Engineer: The target is an endonuclease/exonuclease/phosphatase domain-containing protein from Dermacoccus: MTVRLMSYNVRGLKDDRAALLEVIEHARPDVLCLQEMPRHPFSNHKVAAFAESLGMVWGGGKRHRMSTALITSPRVEVRRSGHGLYSVPRPQEPRGYAWAEVALPGEKPWVAISTHLSLYGALRGGHARELLGDETLDHTLPWAIAGDFNELENGPAGREFKHHGLLDAGPRVNTFNAADPHKRIDFIYASPQLTLTAVDMSAVEEQMKVATDHRPLVVDAVIA

The starting design is a 64-residue minibinder: SERKRIIIEFYAKNYLKVLGKYEERMREESGNGGDVTVEEVLNSPSFQRWEKVSLESLKEDLAQ

Predicted starting complex, target first:
């Protein structure tokens, strides 16, 4: 059995929301890594309501700064979950990550991570190291880190993940701007124990152009 | 079969976990400090939507 993993920067749900839901419903993800979910006020309610509208569940998070989220389908068990914030100088808007240990029936667990990295290249390498050094995560399990890296291929964060032994295993496609993509700034870095296969999203091409300003990444994941 | 037993037990265990998450969230939203009943959770539209998808997923997995 495979876990369908999807990463999507949804730009506050500000664009064509019906098209966004069509894209997600076509993909039918088991793990949905979200960036730029609506922020204050009531961000927890907005994330929970979004998950519930898709028949998915959100594991909770800190009352503030819930723009990076991870939600799951009934097909996966979430063993543990959590959130973290990257260090930023004030008054910069904090960014962070959400994670969950996921497993299919009778299969080995692995860690899915949604992240949204800084616009500032000087910070992204350090932020990648903060995630990799977070002791609340189980470092003995395979990992998949998916999200908006705000950098091109071989940028500071990607280099840290590669140095740690993760592979650039996501679809090699441009993701920004969604209407006519010319930049690859969304990635999935994964442990070698995870085999990722790109999912064909061509049936919702027109919806992807208007749903948000990023294209999603959608893969089927198999643990060895 | 052993495969079907593993799948059924998985969905049953996961059902109880998610029911507990909905109870916790409804308690927090109500502000009543824990007066949410299991029946209120089971009758909530949002839990019923998750429950429907869970049942459909169970049927699909058992059919494979």
């Amino acid at each position: 059995m495979t876990v369908r993993l999807m990463s999507y920067n949804v730009r506050g749900l500000k664009d064509d929301r019906a098209a966004l839901l069509e894209v997600i419903e076509h993909a039918r993800p088991d793990v949905l890594c979200l960036q730029e979910m609506p922020r204050h006020p009531f961000s927890n309610h907005k994330v929970a309501a979004f998950a519930e509208s898709l028949g998915m569940v959100w594991g909770g998070g800190k009352r503030h700064r819930m723009s990076t989220a991870l939600i799951t389908s009934p097909r996966v068990e979430v063993r543990r979950s959590g959130h973290g914030l990257y260090s930023v100088p004030r008054p910069q808007e904090p960014r962070g990550y959400a994670w969950a240990e996921v497993a299919l029936p009778g299969e080995k667990p692995w860690v899915a991570i949604s992240t949204h990295l800084s616009l500032y290249g000087a910070l992204r390498g350090g932020h990648a190291r903060e995630l990799l050094g977070d002791e609340t995560l189980d470092h003995t399990l395979p990992w998949a880190i998916a999200g908006d890296f705000n950098e091109l291929e071989n940028g500071p964060a990607g280099r840290e993940f590669k140095h740690h032994g993760l592979l650039d295993a996501g679809p090699r496609v441009n993701t920004f701007n969604a209407a006519d993509p010319h930049k690859r700034i969304d990635f999935i870095y994964a442990s070698p124990q995870l085999t990722l296969t790109a999912v064909d999203m061509s049936a919702v091409e027109e919806q992807m152009k208007v749903a948000t300003d990023h294209r999603p990444l959608v893969v089927d994941a198999v643990i060895a | 079969s052993e495969r079907k037993r593993i799948i059924i037990e998985f969905y049953a265990k996961n059902y109880l976990k998610v029911l507990g998450k909905y109870e916790e969230r409804m308690r927090e939203e109500s502000g009543n400090g824990g007066d949410v009943t299991v029946e209120e959770v089971l009758n909530s539209p949002s839990f019923q939507r998750w429950e429907k998808v869970s049942l459909e997923s169970l049927k699909e997995d058992l059919a494979q």

How does it sit?

Analyst: Its helices 1 and 3 lie against the target's P74 and R75 loop, the adjoining strand at E77 and V78, and a patch running from helical E52 to V57. These structures and all effects on binding are computed rather than measured, so they may be mistaken.

Engineer: In binder helix 3, D61 forms a salt bridge with target R75. What does D61->W do?

Analyst: The mutant is predicted to bind more weakly. Tryptophan rests against target M1, L104 and P105, but that probably fails to repay the lost charge pair.

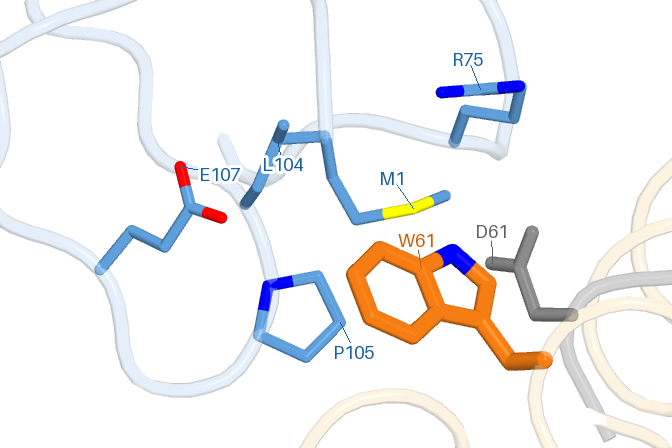
D61->W is shown with the old side chain gray, the new one orange, and target residues including M1, R75 and P105 blue. The close-ups each come from a single predicted structure, whose polar contacts are dashed; a bond that most other predictions lack is treated as absent in the text.

Engineer: N14, in binder helix 1, hydrogen-bonds to the backbone of target P74 and V76. What about N14->F?

Analyst: Predicted binding is far weaker, and the binder cannot be placed reliably. Phenylalanine cannot make those bonds and may be too bulky here.

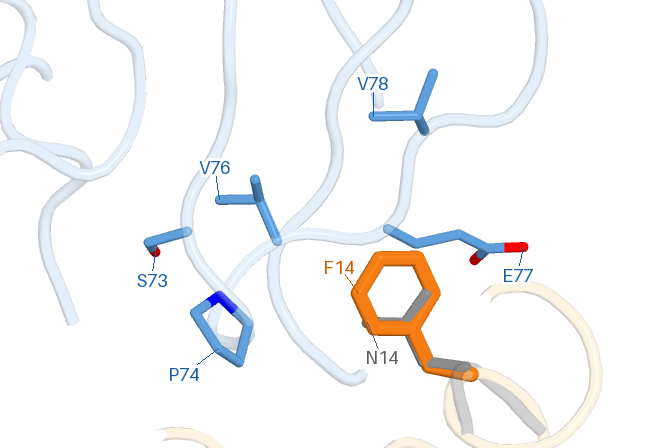
N14->F is shown beside target P74, V76 and E77.

Engineer: F10, in the same helix, nestles among target R75, V76, E77, L104 and P105. How does F10->L fare?

Analyst: It is predicted to bind much more weakly. No dependable bound arrangement emerges, so I can only infer that a branched side chain replaces the flat ring poorly.

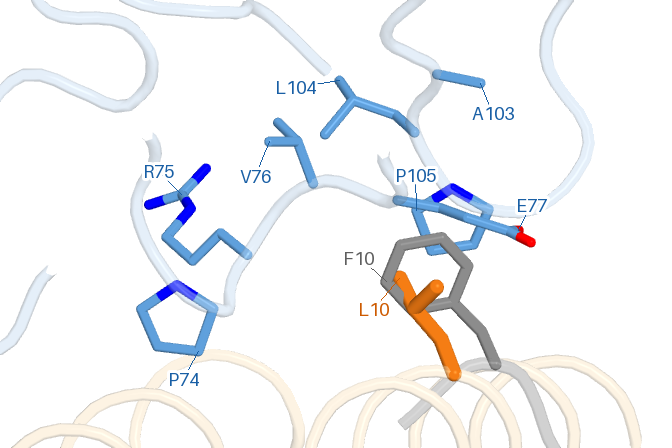
F10->L appears among target R75, V76, E77, L104 and P105.

Engineer: Further along helix 1, V18 touches target V57. And V18->L?

Analyst: Much weaker binding is expected. Leucine still meets V57, but binder Y22 loses target E52 and binder W50 loses target M56. Its shape may push the neighboring surfaces apart.

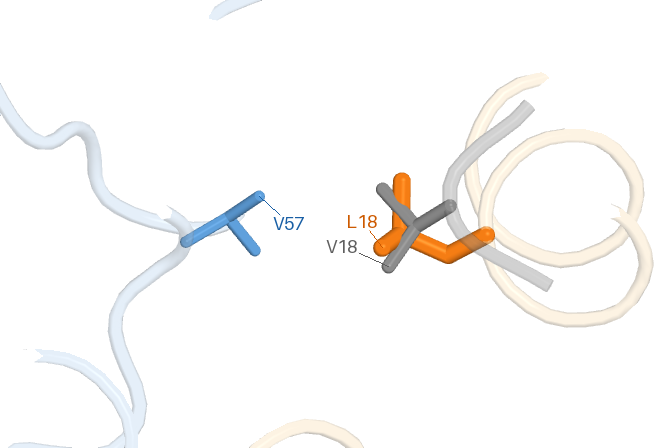
V18->L is drawn with target V57.

Engineer: Binder Y22, also in helix 1, leans on target E52. What happens with Y22->R?

Analyst: Predicted binding is about the same. Arginine adds a salt bridge to E52 and a hydrogen bond to the target's M56 backbone, while binder N14 loses its bond to target V76. The gains and losses may cancel.

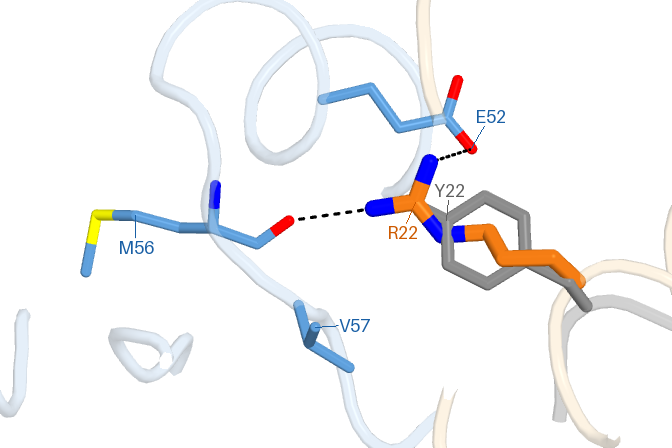
Y22->R is shown near target E52, M56 and V57.

Engineer: Back at binder V18, against target V57, what does V18->M give?

Analyst: Modelled affinity hardly moves. Methionine keeps the V57 contact, while elsewhere some contacts form and others lapse, including binder K13's salt bridge to target E77. Its flexible, unbranched chain may fit where leucine's does not.

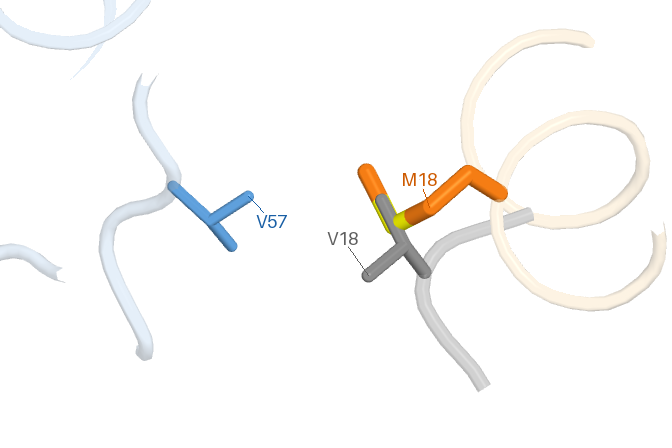
V18->M appears next to target V57.

Engineer: E60 in binder helix 3 pairs with target R28. What about E60->L?

Analyst: It is predicted to bind about as tightly, so the starting sequence remains the working design. Leucine finds no lasting partner, suggesting that this salt bridge contributes little.

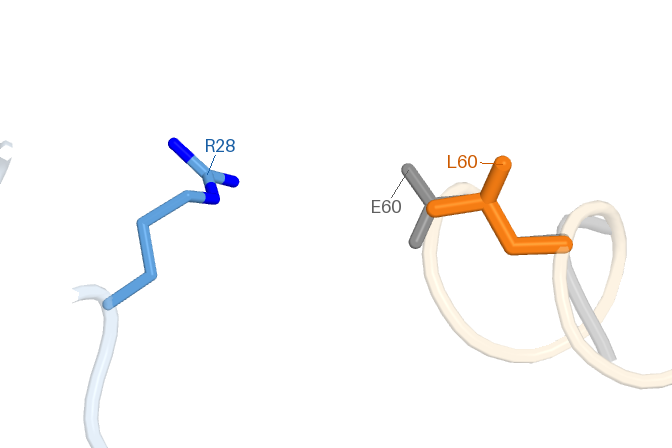
E60->L is drawn with target R28.

Engineer: E29 in binder helix 1 only grazes target H45. How does E29->A do?

Analyst: This mutant is predicted to bind more tightly and becomes the working design. Alanine has no persistent target contact, but binder R25 now lies against its salt-bridge partner, target E52. Removing a nearby negative charge may free R25, or alanine may steady the helix.

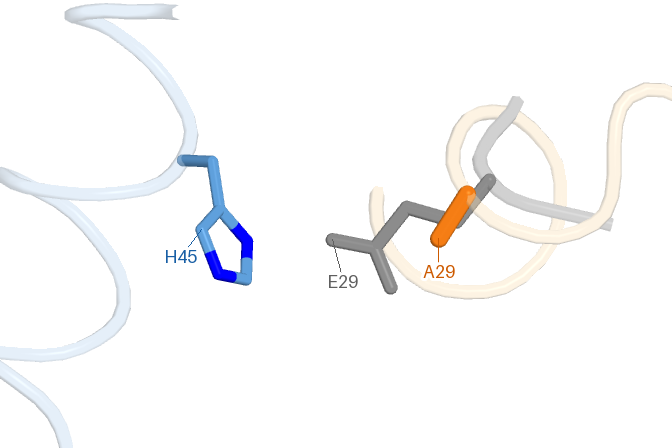
E29->A is shown with target H45.

Engineer: With binder Y22 resting on target E52, what does Y22->E do?

Analyst: The prediction is far weaker binding. Glutamate makes no stable contact, and binder V18 and R25 lose their packing against target V57 and A48, respectively. Repulsion from E52 is the likely cause.

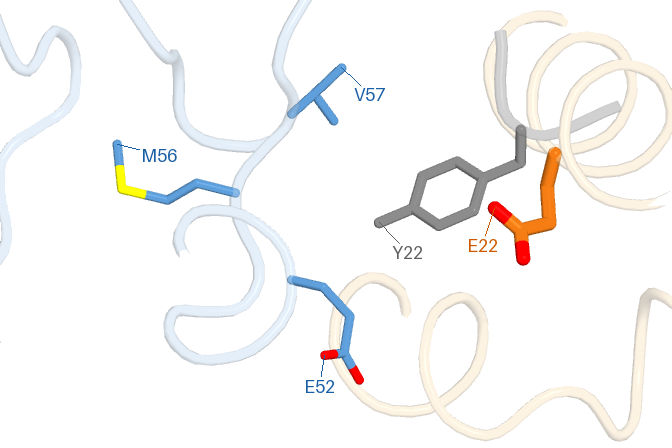
Y22->E appears near target E52, M56 and V57.

Engineer: Y11 in binder helix 1 lies against target R75. And Y11->H?

Analyst: That mutant is predicted to bind more weakly. Histidine merely brushes target P74, and binder R25 and R49 each loosen their hold on target E52. The smaller ring probably covers the loop less well.

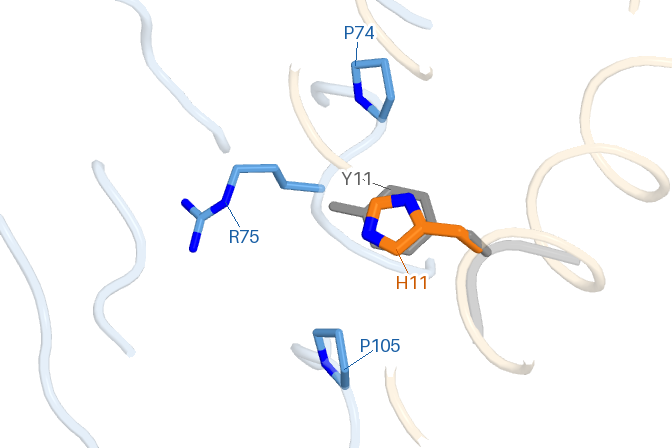
Y11->H is drawn with target P74, R75 and P105.

Engineer: Binder F10 sits between the target's R75 to E77 stretch and L104 and P105. What about F10->H?

Analyst: Tighter binding is predicted, and the substitution joins E29->A in the working design. Histidine keeps that packing, apart from L104, and hydrogen-bonds to the backbone of target P74 and R75. It seems to supply the flat shape leucine lacks, plus polar atoms that suit an exposed backbone.

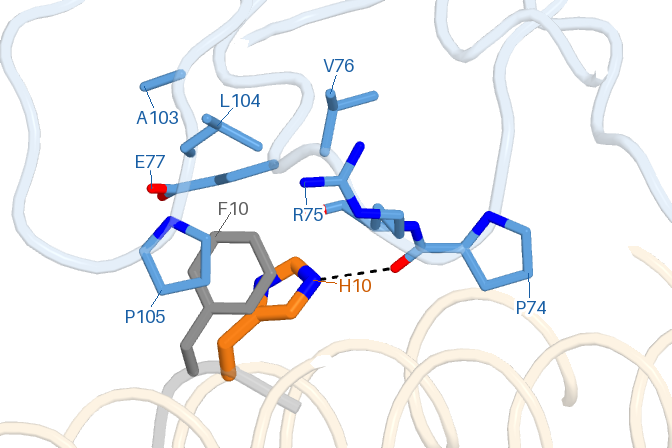
F10->H is shown among target P74, R75, V76, E77 and P105.

Engineer: S57 in binder helix 3 touches target R75. What comes of S57->L?

Analyst: It is predicted to bind more tightly, so the working design takes it too. Leucine covers target P74 as well as R75, and binder E60 gains a salt bridge to R75. A larger nonpolar side chain plausibly suits the proline ring and arginine's hydrocarbon stem.

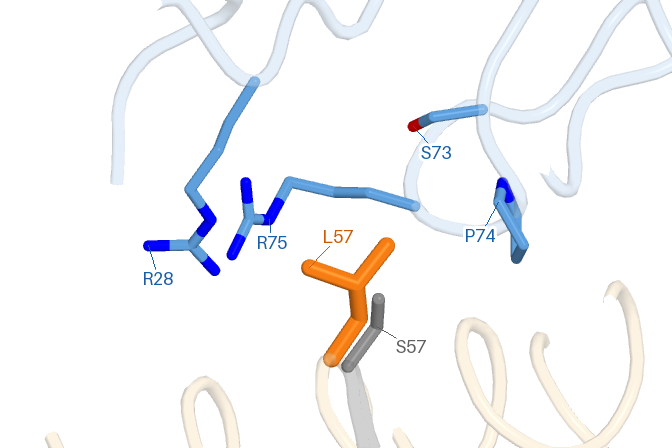
S57->L appears beside target R28, P74 and R75.

Engineer: W50, in that same helix, contacts target G55, M56 and P74. How does W50->F compare?

Analyst: Computed binding is essentially level, and tryptophan stays. Phenylalanine meets target V57 and P74, though binder N14 and R25 lose hydrogen bonds to target P74 and H45, respectively. A smaller aromatic ring apparently suffices.

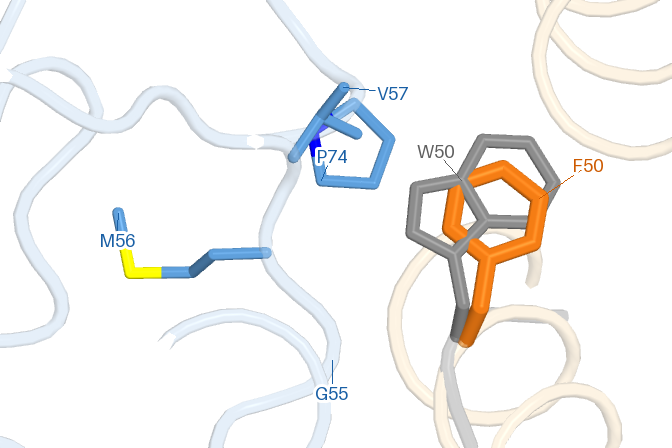
W50->F is drawn with target G55, M56, V57 and P74.

Engineer: In the working design, N14 bonds to the target's P74 backbone. What does N14->I do?

Analyst: The mutant is expected to bind more weakly. Isoleucine presses on target V76 and E77, and binder K13 and K17 gain salt bridges to E77, but the backbone bond goes, as does binder H10's packing against target R75. Taken with phenylalanine, this suggests a small polar residue fits best.

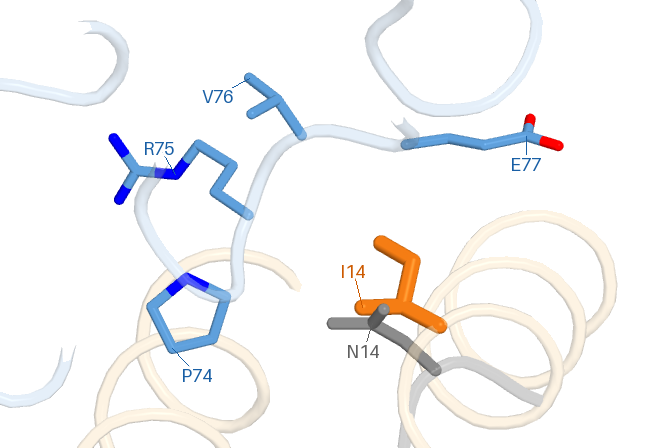
N14->I is shown beside target P74, R75, V76 and E77.

Engineer: And Y22->H, where the binder's tyrosine meets target E52?

Analyst: No clear change in binding is predicted, so tyrosine remains. Histidine also lies against E52, which may be enough at this position.

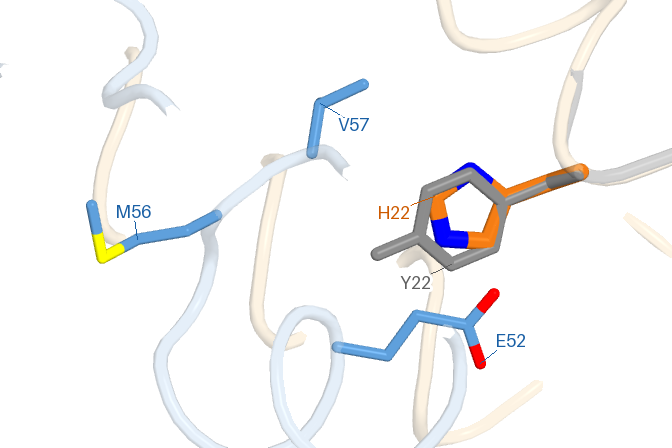
Y22->H appears near target E52, M56 and V57.

Engineer: Which design comes out best overall?

Analyst: The one carrying F10->H/E29->A/S57->L, which is predicted to bind far more tightly than the start, with a confidently modelled interface: SERKRIIIEHYAKNYLKVLGKYEERMREASGNGGDVTVEEVLNSPSFQRWEKVSLELLKEDLAQ

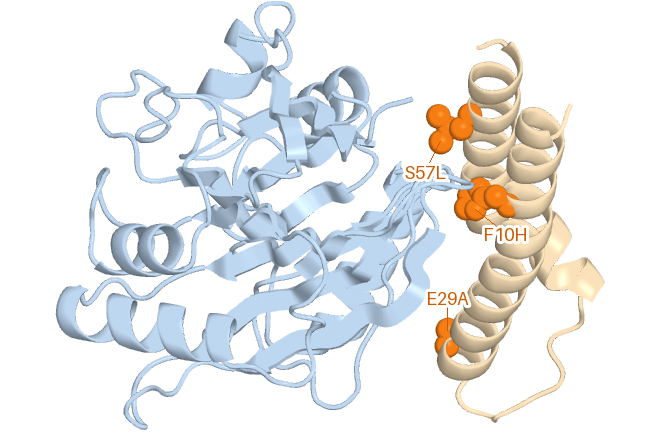
The final complex is shown with the target pale blue, the binder pale orange, and binder H10, A29 and L57 as orange spheres.

Engineer: So what does this target want from a binder?

Analyst: The predictions favor surrounding the target's P74 and R75 loop with both packing and backbone hydrogen bonds. On the binder, that means a flat polar ring at 10, tyrosine at 11, asparagine at 14, an aromatic at 50, leucine at 57 and an acid at 61 to pair with target R75. Toward target E52, they favor alanine at binder position 29, near the salt-bridging R25, and accept tyrosine, histidine or arginine at 22. Position 18 takes valine or methionine, and the charge at 60 looks dispensable, at least in the starting design.

They disfavor an acid at 22, leucine at 10 or 18, histidine at 11, and large hydrophobic replacements at 14 or 61, even where these add contacts.